Target, a glycolipid transfer protein domain-containing protein from Rhizoctonia solani (possibly just one domain of it): MSNFIQSLKKSFVDVPVTEDGVDTASFLEASEGLVELFQHFNATAFAPVKNDLTTNIGKVRTRLTSHPTESVTLEKLIEKEKKEKKQPATEGLMWLLRGLSFTGKALQHCQADKTAEIADGFNSSYTQTLQPHHGILVKGVFSLAMKACPYRKDFYEKIGSPPDDQLNAWLGALDAIVARMDVFYKAGGYGEVYKPKK

Starting binder, a nanobody: QVQLVESGGGLVQPGGSLRLSCAASGFTFEEHVDSWVRQAPGEGFEWVSSIGNDDLTADGDSAKGRFTTSRDDAKNTLYLQMSNLQPEDTGVYYCATTSADALNSDIFSWGQGTQVTVSS

Folding the sequences together gives this model.
């Protein structure tokens, strides 16, 4: 039986990254693959996380579809959109990267500490990625999601217990793309993916 | 026409109990995360507790072990049962609701609040 990593239509490992940037279409497809992970979580409690990801994928895909030659890479998409009155795809991509990093870092935590439960991973990643950007009532939304996390054993079984090297490679590829984009956002004054704590 | 109306506040002695209610009209609590938030005199807002569609609850540190949040979907009413109240629990208690469909959701609606005063 195939595992989650083997069933991916597009892995982050296979997203082309060149001197021109991160391939937009491949990145969006890989991002949609990560969203499918949430089918193994409580649908009601994790709807905010899943919907945030899908909404922001949509913002970037709308730009890719309407301006395909200008949007071949994420970096070119951002640069060309900057010249317009509003930057919905640049903002959406920033939030998408934050949400992907939130999920990716949670699983990295669980890979690094075999005793960690899924909720421990998400608590750790929340403080690093999303918490600096959230207000008080979103704290309640996040806290409910943490109470609804599956047990580690059940989650890993549901994703087909992928070998550590496969899962770590996928997570590492995502993390590298997010880190590259944070540097690009900051350098160009487009925003930031990682915020320092106040 | 979304409205949230809190009630059940009042004056109580330390160690006492109160049950707060929040009646909703113009929408149903389904599809929302519903929260209790409080504000002590001269302080900022403090998250007290939240409840989701499956009646799963999460509590803030100050509420753990003393407060219970529940919801009656038939009456479209949110409740906060408070026990062992202390002077530090004095403040205005608000119910609030937000959409459960995005992490950076705006507050969908707030009530006007109900005063809780804990004094010997």
């Amino acid at each position: 039986m195939s595992n989650f990593i083997q069933s991916l239509k597009k892995s982050f490992v296979d997203v082309p990254v060149t001197e021109d940037g991160v391939d937009t279409a491949s990145f969006l497809e890989a991002s949609e693959g990560l969203v499918e992970l949430f089918q193994h979580f409580n649908a009601t409690a994790f709807a905010p996380v899943k919907n945030d990801l899908t909404t922001n994928i949509g913002k970037v895909r709308t730009r890719l579809t309407s301006h395909p030659t200008e949007s071949v890479t994420l970096e070119k998409l951002i640069e060309k959109e900057k010249k317009e009155k509003k930057q919905p795809a640049t903002e959406g991509l920033m939030w998408l990267l934050r949400g992907l990093s939130f999920t990716g870092k949670a699983l990295q935590h669980c890979q690094a500490d075999k005793t960690a439960e899924i909720a421990d991973g998400f608590n750790s990643s929340y403080t690093q990625t999303l918490q600096p950007h959230h207000g008080i009532l979103v704290k309640g939304v996040f806290s409910l999601a943490m109470k609804a996390c599956p047990y580690r054993k059940d989650f890993y079984e549901k994703i087909g217990s992928p070998p550590d090297d496969q899962l770590n490679a996928w997570l590492g590829a995502l993390d590298a793309i997010v880190a590259r984009m944070d540097v690009f956002y900051k350098a160009g004054g487009y925003g930031e993916v990682y915020k320092p704590k106040k | 026409q979304v409205q949230l109306v809190e009630s059940g506040g009042g004056l109580v002695q330390p160690g006492g109990s109160l049950r707060l209610s929040c009646a909703a009209s113009g929408f149903t609590f389904e599809e929302h995360v519903d929260s209790w938030v409080r504000q002590a005199p001269g302080e900022g807002f403090e998250w007290v507790s939240s409840i989701g569609n499956d009646d799963l609850t999460a509590d803030g540190d100050s509420a753990k072990g003393r407060f219970t949040t529940s919801r009656d979907d038939a009456k479209n009413t949110l409740y906060l049962q408070m026990s062992n109240l202390q002077p530090e629990d004095t403040g205005v208690y608000y119910c609030a609701t937000t959409s459960a469909d995005a992490l950076n959701s705006d507050i969908f609606s707030w009530g006007q609040g109900t005063q809780v005063t804990v004094s010997s």

The site was mostly helical, taking in the target's largely hydrophobic stretch from I136 to A148 and a neighbouring patch around T44, P48 and D52. The nanobody began with framework residues W47 and W110 and V33 of CDR1 against that stretch, CDR2 around target L144 and K147, and L103 of CDR3 near target P48. Numbering is sequential along each chain, with no antibody scheme applied.

Every structure and binding outcome here was computed, not measured. Each candidate was built on and compared with the reference, meaning the best design up to that point.

Introducing I107N and F108G into CDR3 raised the predicted affinity. I107 had rested against target L137, whereas the asparagine found no stable partner. F108 had made no lasting contact, and the glycine just grazed L137. Binder W110 also picked up target I136, so removing nearby bulk may have let the framework settle closer. Both changes were kept.

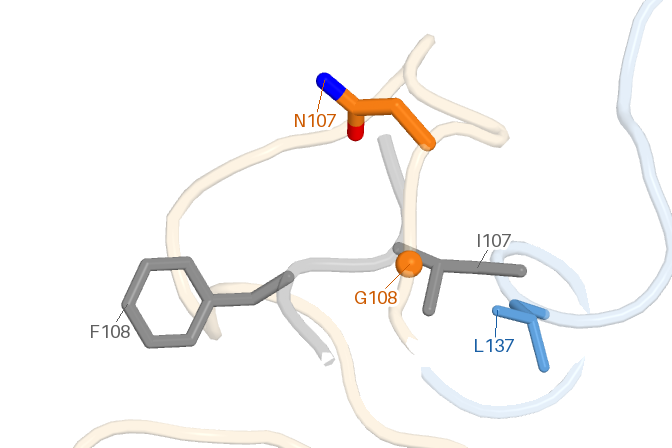
I107N and F108G beside target L137, with old side chains gray, new ones orange and target residues blue. In every panel, a dashed line is a polar contact in that particular model; the text counts only contacts that most of the models share.

The computed binding call for S50H with L103V was a loss. In CDR2, histidine touched target G140 and L144 as serine had, but binder T57 lost its backbone hydrogen bond to K147, and L56 and A58 gave up contacts too. The shorter V103 let go of target V49 while gaining a backbone hydrogen bond to H134. Crowding at 50, reduced reach at 103, or both could have been responsible.

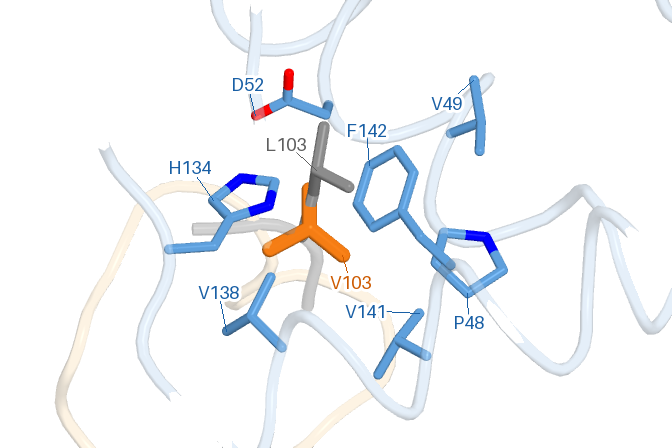
L103V among target P48, V49, D52 and H134.

Against the reference, S50T with D106Q was predicted to tie. Threonine preserved serine's contacts with target G140 and L144, suggesting room for one extra methyl group. In CDR3, glutamine gave up the aspartate's contact with target G135 at no evident net cost. Neither change was kept.

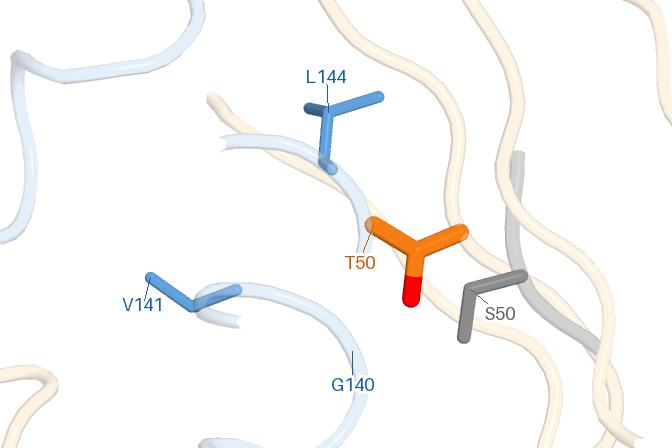
S50T beside target G140, V141 and L144.

Predicted binding after G52N improved. This CDR2 glycine had only brushed target L144. Asparagine reached target T44, and nearby binder D54 gained a hydrogen bond to that same threonine. Since the change came alone, the gain belonged to it, perhaps because it helped present the loop to the T44 hydroxyl. It went into the reference.

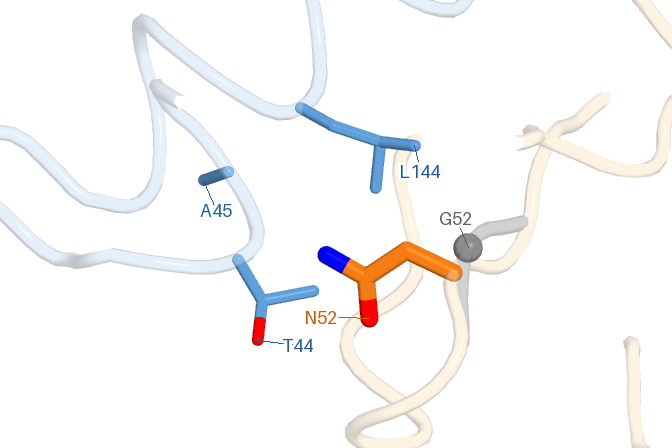
G52N near target T44, A45 and L144.

Putting D54Y and T57V into CDR2 lowered the modelled affinity. Tyrosine still lay against target T44 but lacked the aspartate's hydrogen bond. Valine retained the bond to target K147, which ran through the binder's backbone. That made position 54 the likelier culprit, though the pair was not separated.

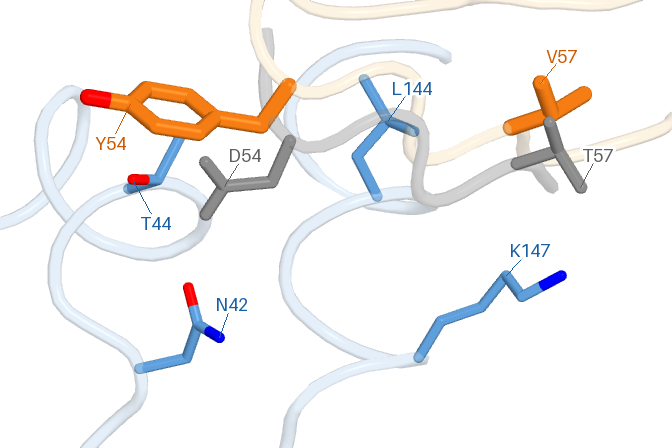
D54Y and T57V with target N42, T44, L144 and K147.

For T57L with G108N, the computed call was no change. Leucine also preserved the backbone bond to target K147, as expected of an interaction that needs no particular side chain. N108 met target L137 more fully than glycine had, without a net benefit, and the reference stayed as it was.

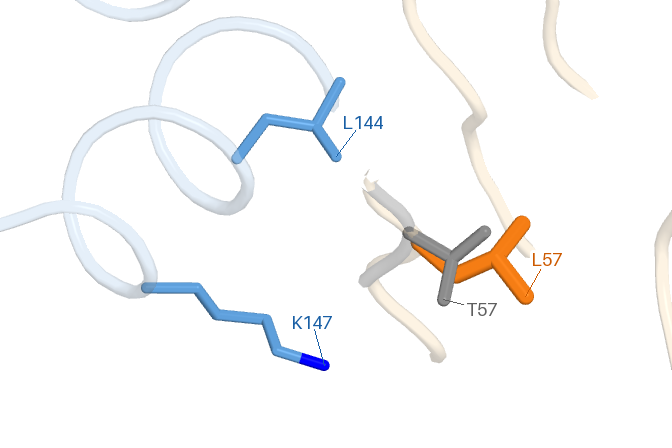
T57L near target L144 and K147.

The CDR2 pair I51F and L56I lost to the reference in the prediction. Position 51 only skimmed target L144 with either residue. L56 had spanned target L144, K147 and A148, while isoleucine held only L144, probably because branching nearer the backbone altered its reach. Binder N52 gained contact with L144, but that evidently did not compensate.

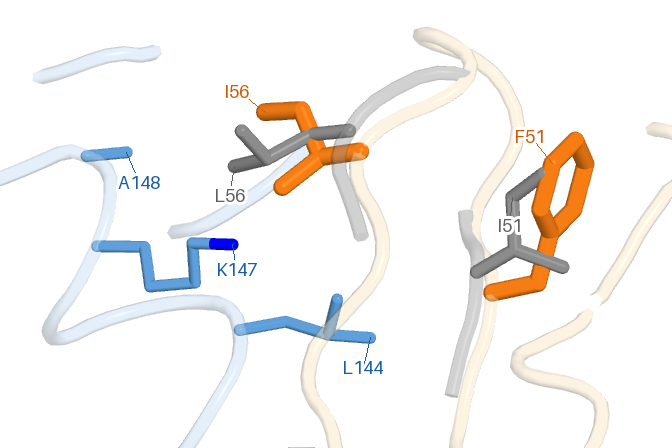
I51F and L56I alongside target L144, K147 and A148.

Modelled binding after N52T was reduced. Threonine kept target T44 and added L144, yet the hydrogen bond from binder D54 to T44 disappeared. Farther off, binder L103 left target P48, and binder D101 came close to the similarly charged target D52. Asparagine's value therefore seemed to lie in how it positioned other residues.

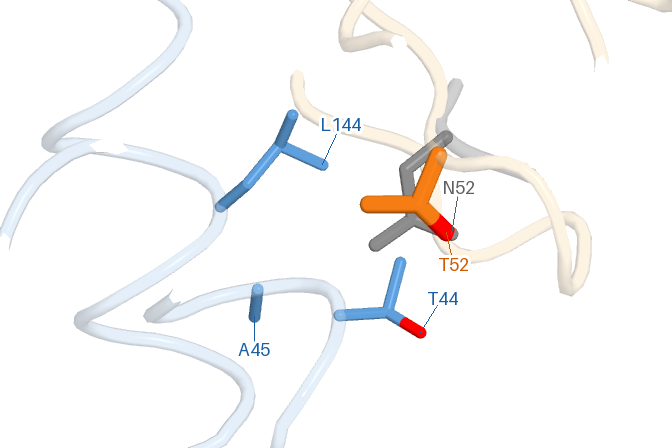
N52T beside target T44, A45 and L144.

Introducing I51K left the expected affinity about where it was. Lysine, like isoleucine, had only glancing contact with target L144. Tolerance of such different chemistry suggested that this side chain did little at the interface, and the change was not carried forward.

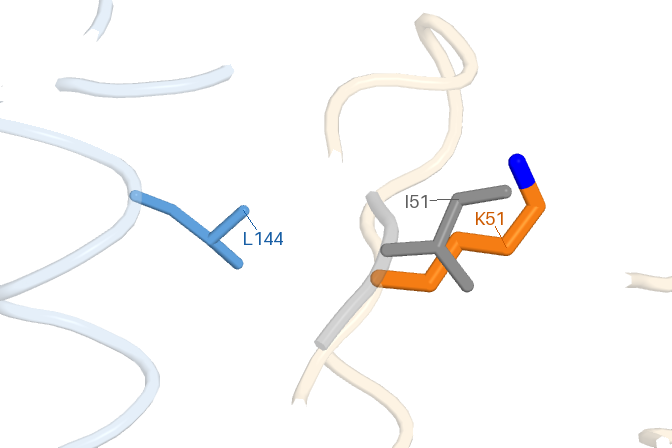
I51K near target L144.

The computed call for T98L with N104E, both in CDR3, was a gain. T98 had scarcely reached target V141, whereas leucine nestled against L137 and V138, a natural hydrophobic match. Glutamate kept the asparagine's contact with target W95 and added a hydrogen bond to target N56, although it sat against the negatively charged target D52. Binder L103 also gained target V138. Both changes joined the reference, with their individual shares unresolved.

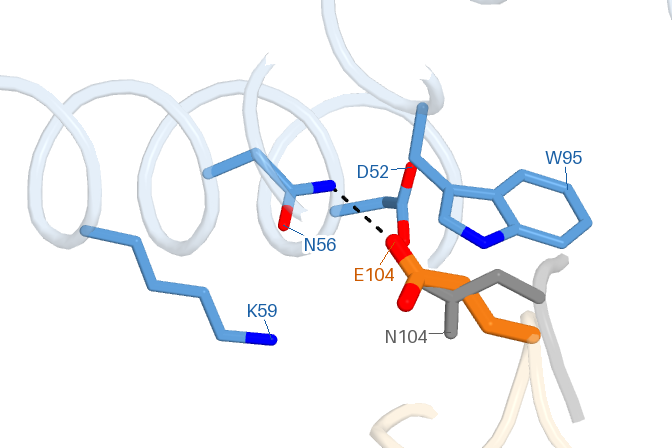
N104E among target D52, N56, K59 and W95.

Compared with the reference, N53Q with L103I was a predicted win. The longer glutamine turned a marginal CDR2 contact with target T44 into a fuller one. Isoleucine retained leucine's contacts with target D52, V138, V141 and F142 and added P48. Either could have improved the fit, and both were kept.

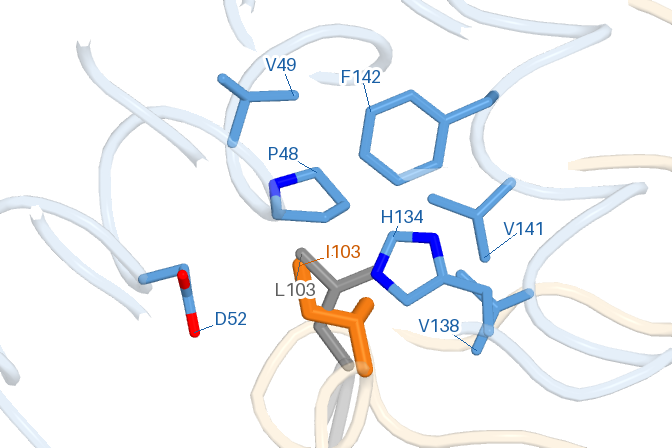
L103I surrounded by target P48, D52, V138, V141 and F142.

Predicted binding after S99D and D101T in CDR3 improved. Neither residue at 99 engaged the target consistently, and T101 traded the aspartate's hydrogen bond to target N51 for a faint touch. Elsewhere, binder E104 formed a salt bridge with target K59, while binder N52 lost T44 and L56 lost K147. The changed residues' own contacts did not explain the gain, though a loop shift favoring the salt bridge might have. Both were carried forward.

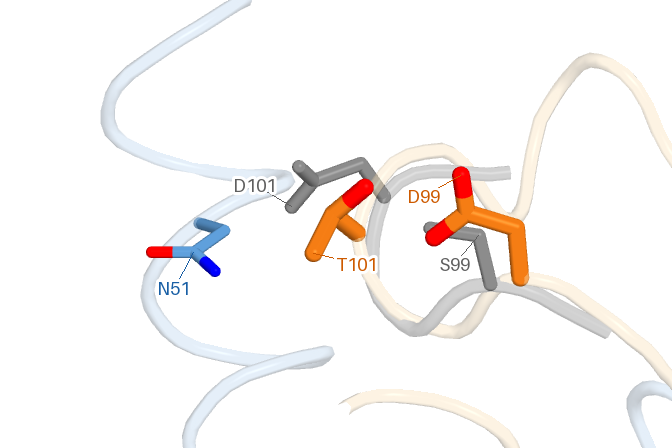
S99D and D101T, with target N51.

Introducing L56Y and E104W sharply lowered the predicted affinity. Tyrosine only grazed target N42 and L144, where leucine had sat firmly on L144. Tryptophan removed the charge conflict with target D52, hydrogen-bonded to it, and reached L130 and H134, but forfeited the bonds to target N56 and K59. Binder I103 also lost target D52 and F142, and S50 lost L144. The large rings may have disturbed their neighbours as well as costing polar interactions.

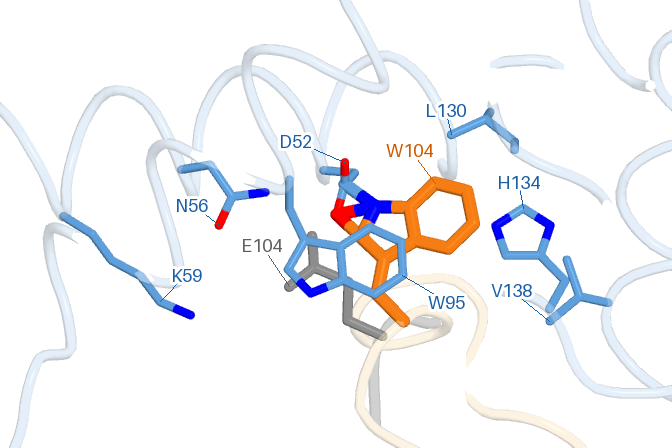
E104W among target D52, N56, K59, W95, L130 and H134.

The modelled call for A58L with I103L was a loss. In CDR2, L58 kept target S143 and K147 but left L144, and framework W47 came off S143. Back at leucine, position 103 held only target P48, losing D52, V138 and F142. Leucine had reached those residues in an earlier reference, so the larger side chain at 58 may have contributed by shifting the binder.

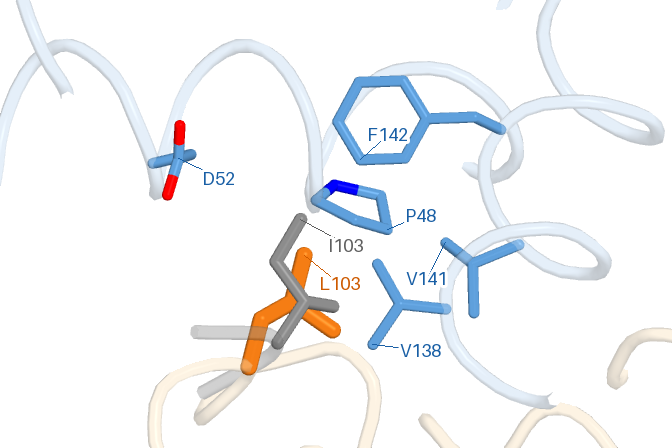
I103L with target P48, D52, V138, V141 and F142.

Against the reference, S50D with A96V was computed to lose. Aspartate kept target G140 and L144 and added a hydrogen bond to the V141 backbone, but placed a charge in greasy surroundings, which is usually costly. Valine in CDR3 met target L137 as alanine had. Binder L98 lost target V138, and I103 and E104 drew away from target D52, hinting at a poorer overall fit.

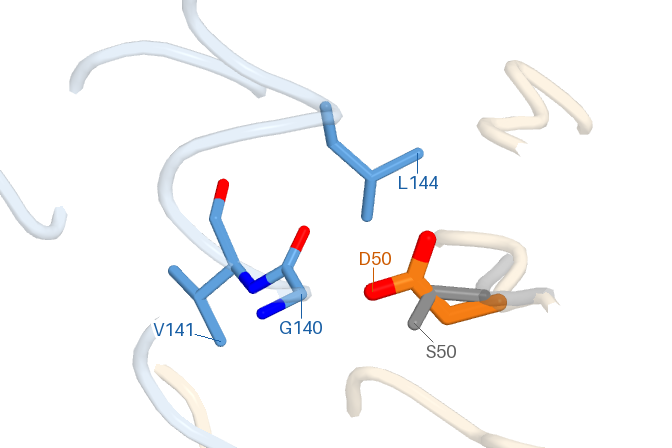
S50D against target G140, V141 and L144.

Predicted binding after S50F and I51W fell steeply. Phenylalanine added target L137 to serine's contacts with G140 and L144, tryptophan remained as peripheral to L144 as isoleucine had been, and binder E104 lost its close fit against target D52. The contacts did little to explain so large a drop, but two adjacent aromatics plausibly overcrowded the base of CDR2.

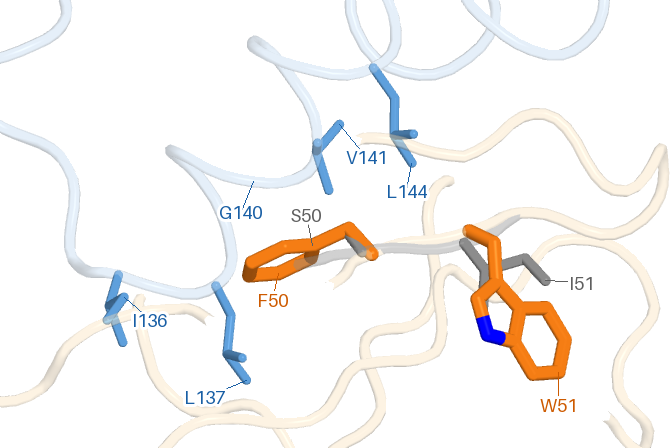
S50F and I51W near target I136, L137, G140, V141 and L144.

Placing N52W and L56W in CDR2 greatly lowered the expected affinity. W52 covered target T44, A45 and P48, where asparagine by then made only light contacts, and W56 extended from target L144 to N42, A45 and A148. Binder D54, however, lost T44 altogether, hydrogen bond included. The extra surface apparently could not make up for displacing that part of the loop.

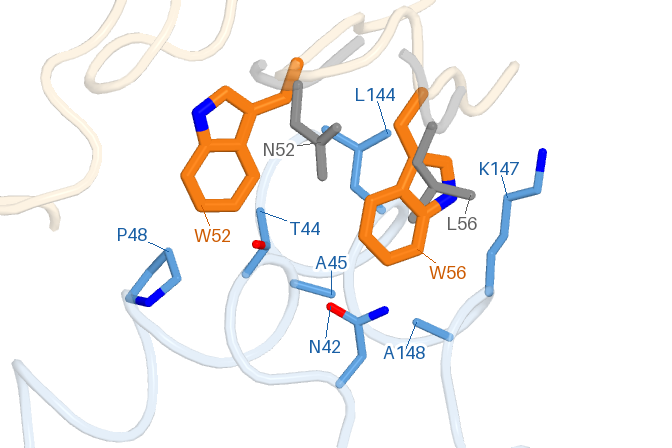
N52W and L56W with target N42, T44, A45, P48, L144, K147 and A148.

The best design overall was the candidate that added S99D and D101T, on top of I107N, F108G, G52N, T98L, N104E, N53Q and L103I. Its predicted binding was far better than that of the start, and its interface was modelled with confidence.

Final sequence: QVQLVESGGGLVQPGGSLRLSCAASGFTFEEHVDSWVRQAPGEGFEWVSSINQDDLTADGDSAKGRFTTSRDDAKNTLYLQMSNLQPEDTGVYYCATLDATAIESDNGSWGQGTQVTVSS

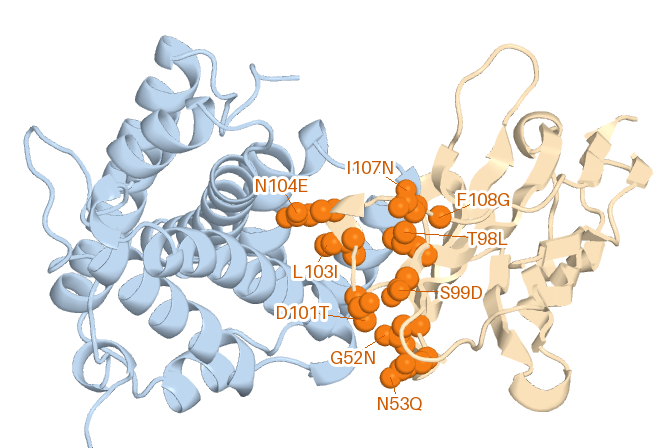
The final complex, with the target pale blue, the binder pale orange and side chains that differ from the start as orange spheres.

For this target, the predictions favored a close hydrophobic fit along I136 to L144, supplied by binder V33, V37, W47, A96, L98 and W110. Small residues suited the binder positions facing G140, S143 and L144, with serine or threonine at 50 and alanine at 58. Leucine at 56 covered L144, and isoleucine at 103 spanned target P48, V138 and F142.

Around that core, they favored specific polar partners: binder D54 bonding to target T44, with N52 and Q53 alongside, E104 pairing with target N56 and K59, and the backbone at 57 holding K147. Position 57 accepted leucine and 51 accepted lysine without a predicted benefit.

The things to avoid were bulk or charge at binder 50, large aromatics at 52, 56 and 104, and changes that broke the bond between D54 and T44, even when they added contact elsewhere. Most of these preferences were inferred from paired changes, with the asparagine at 52 the best isolated predicted gain.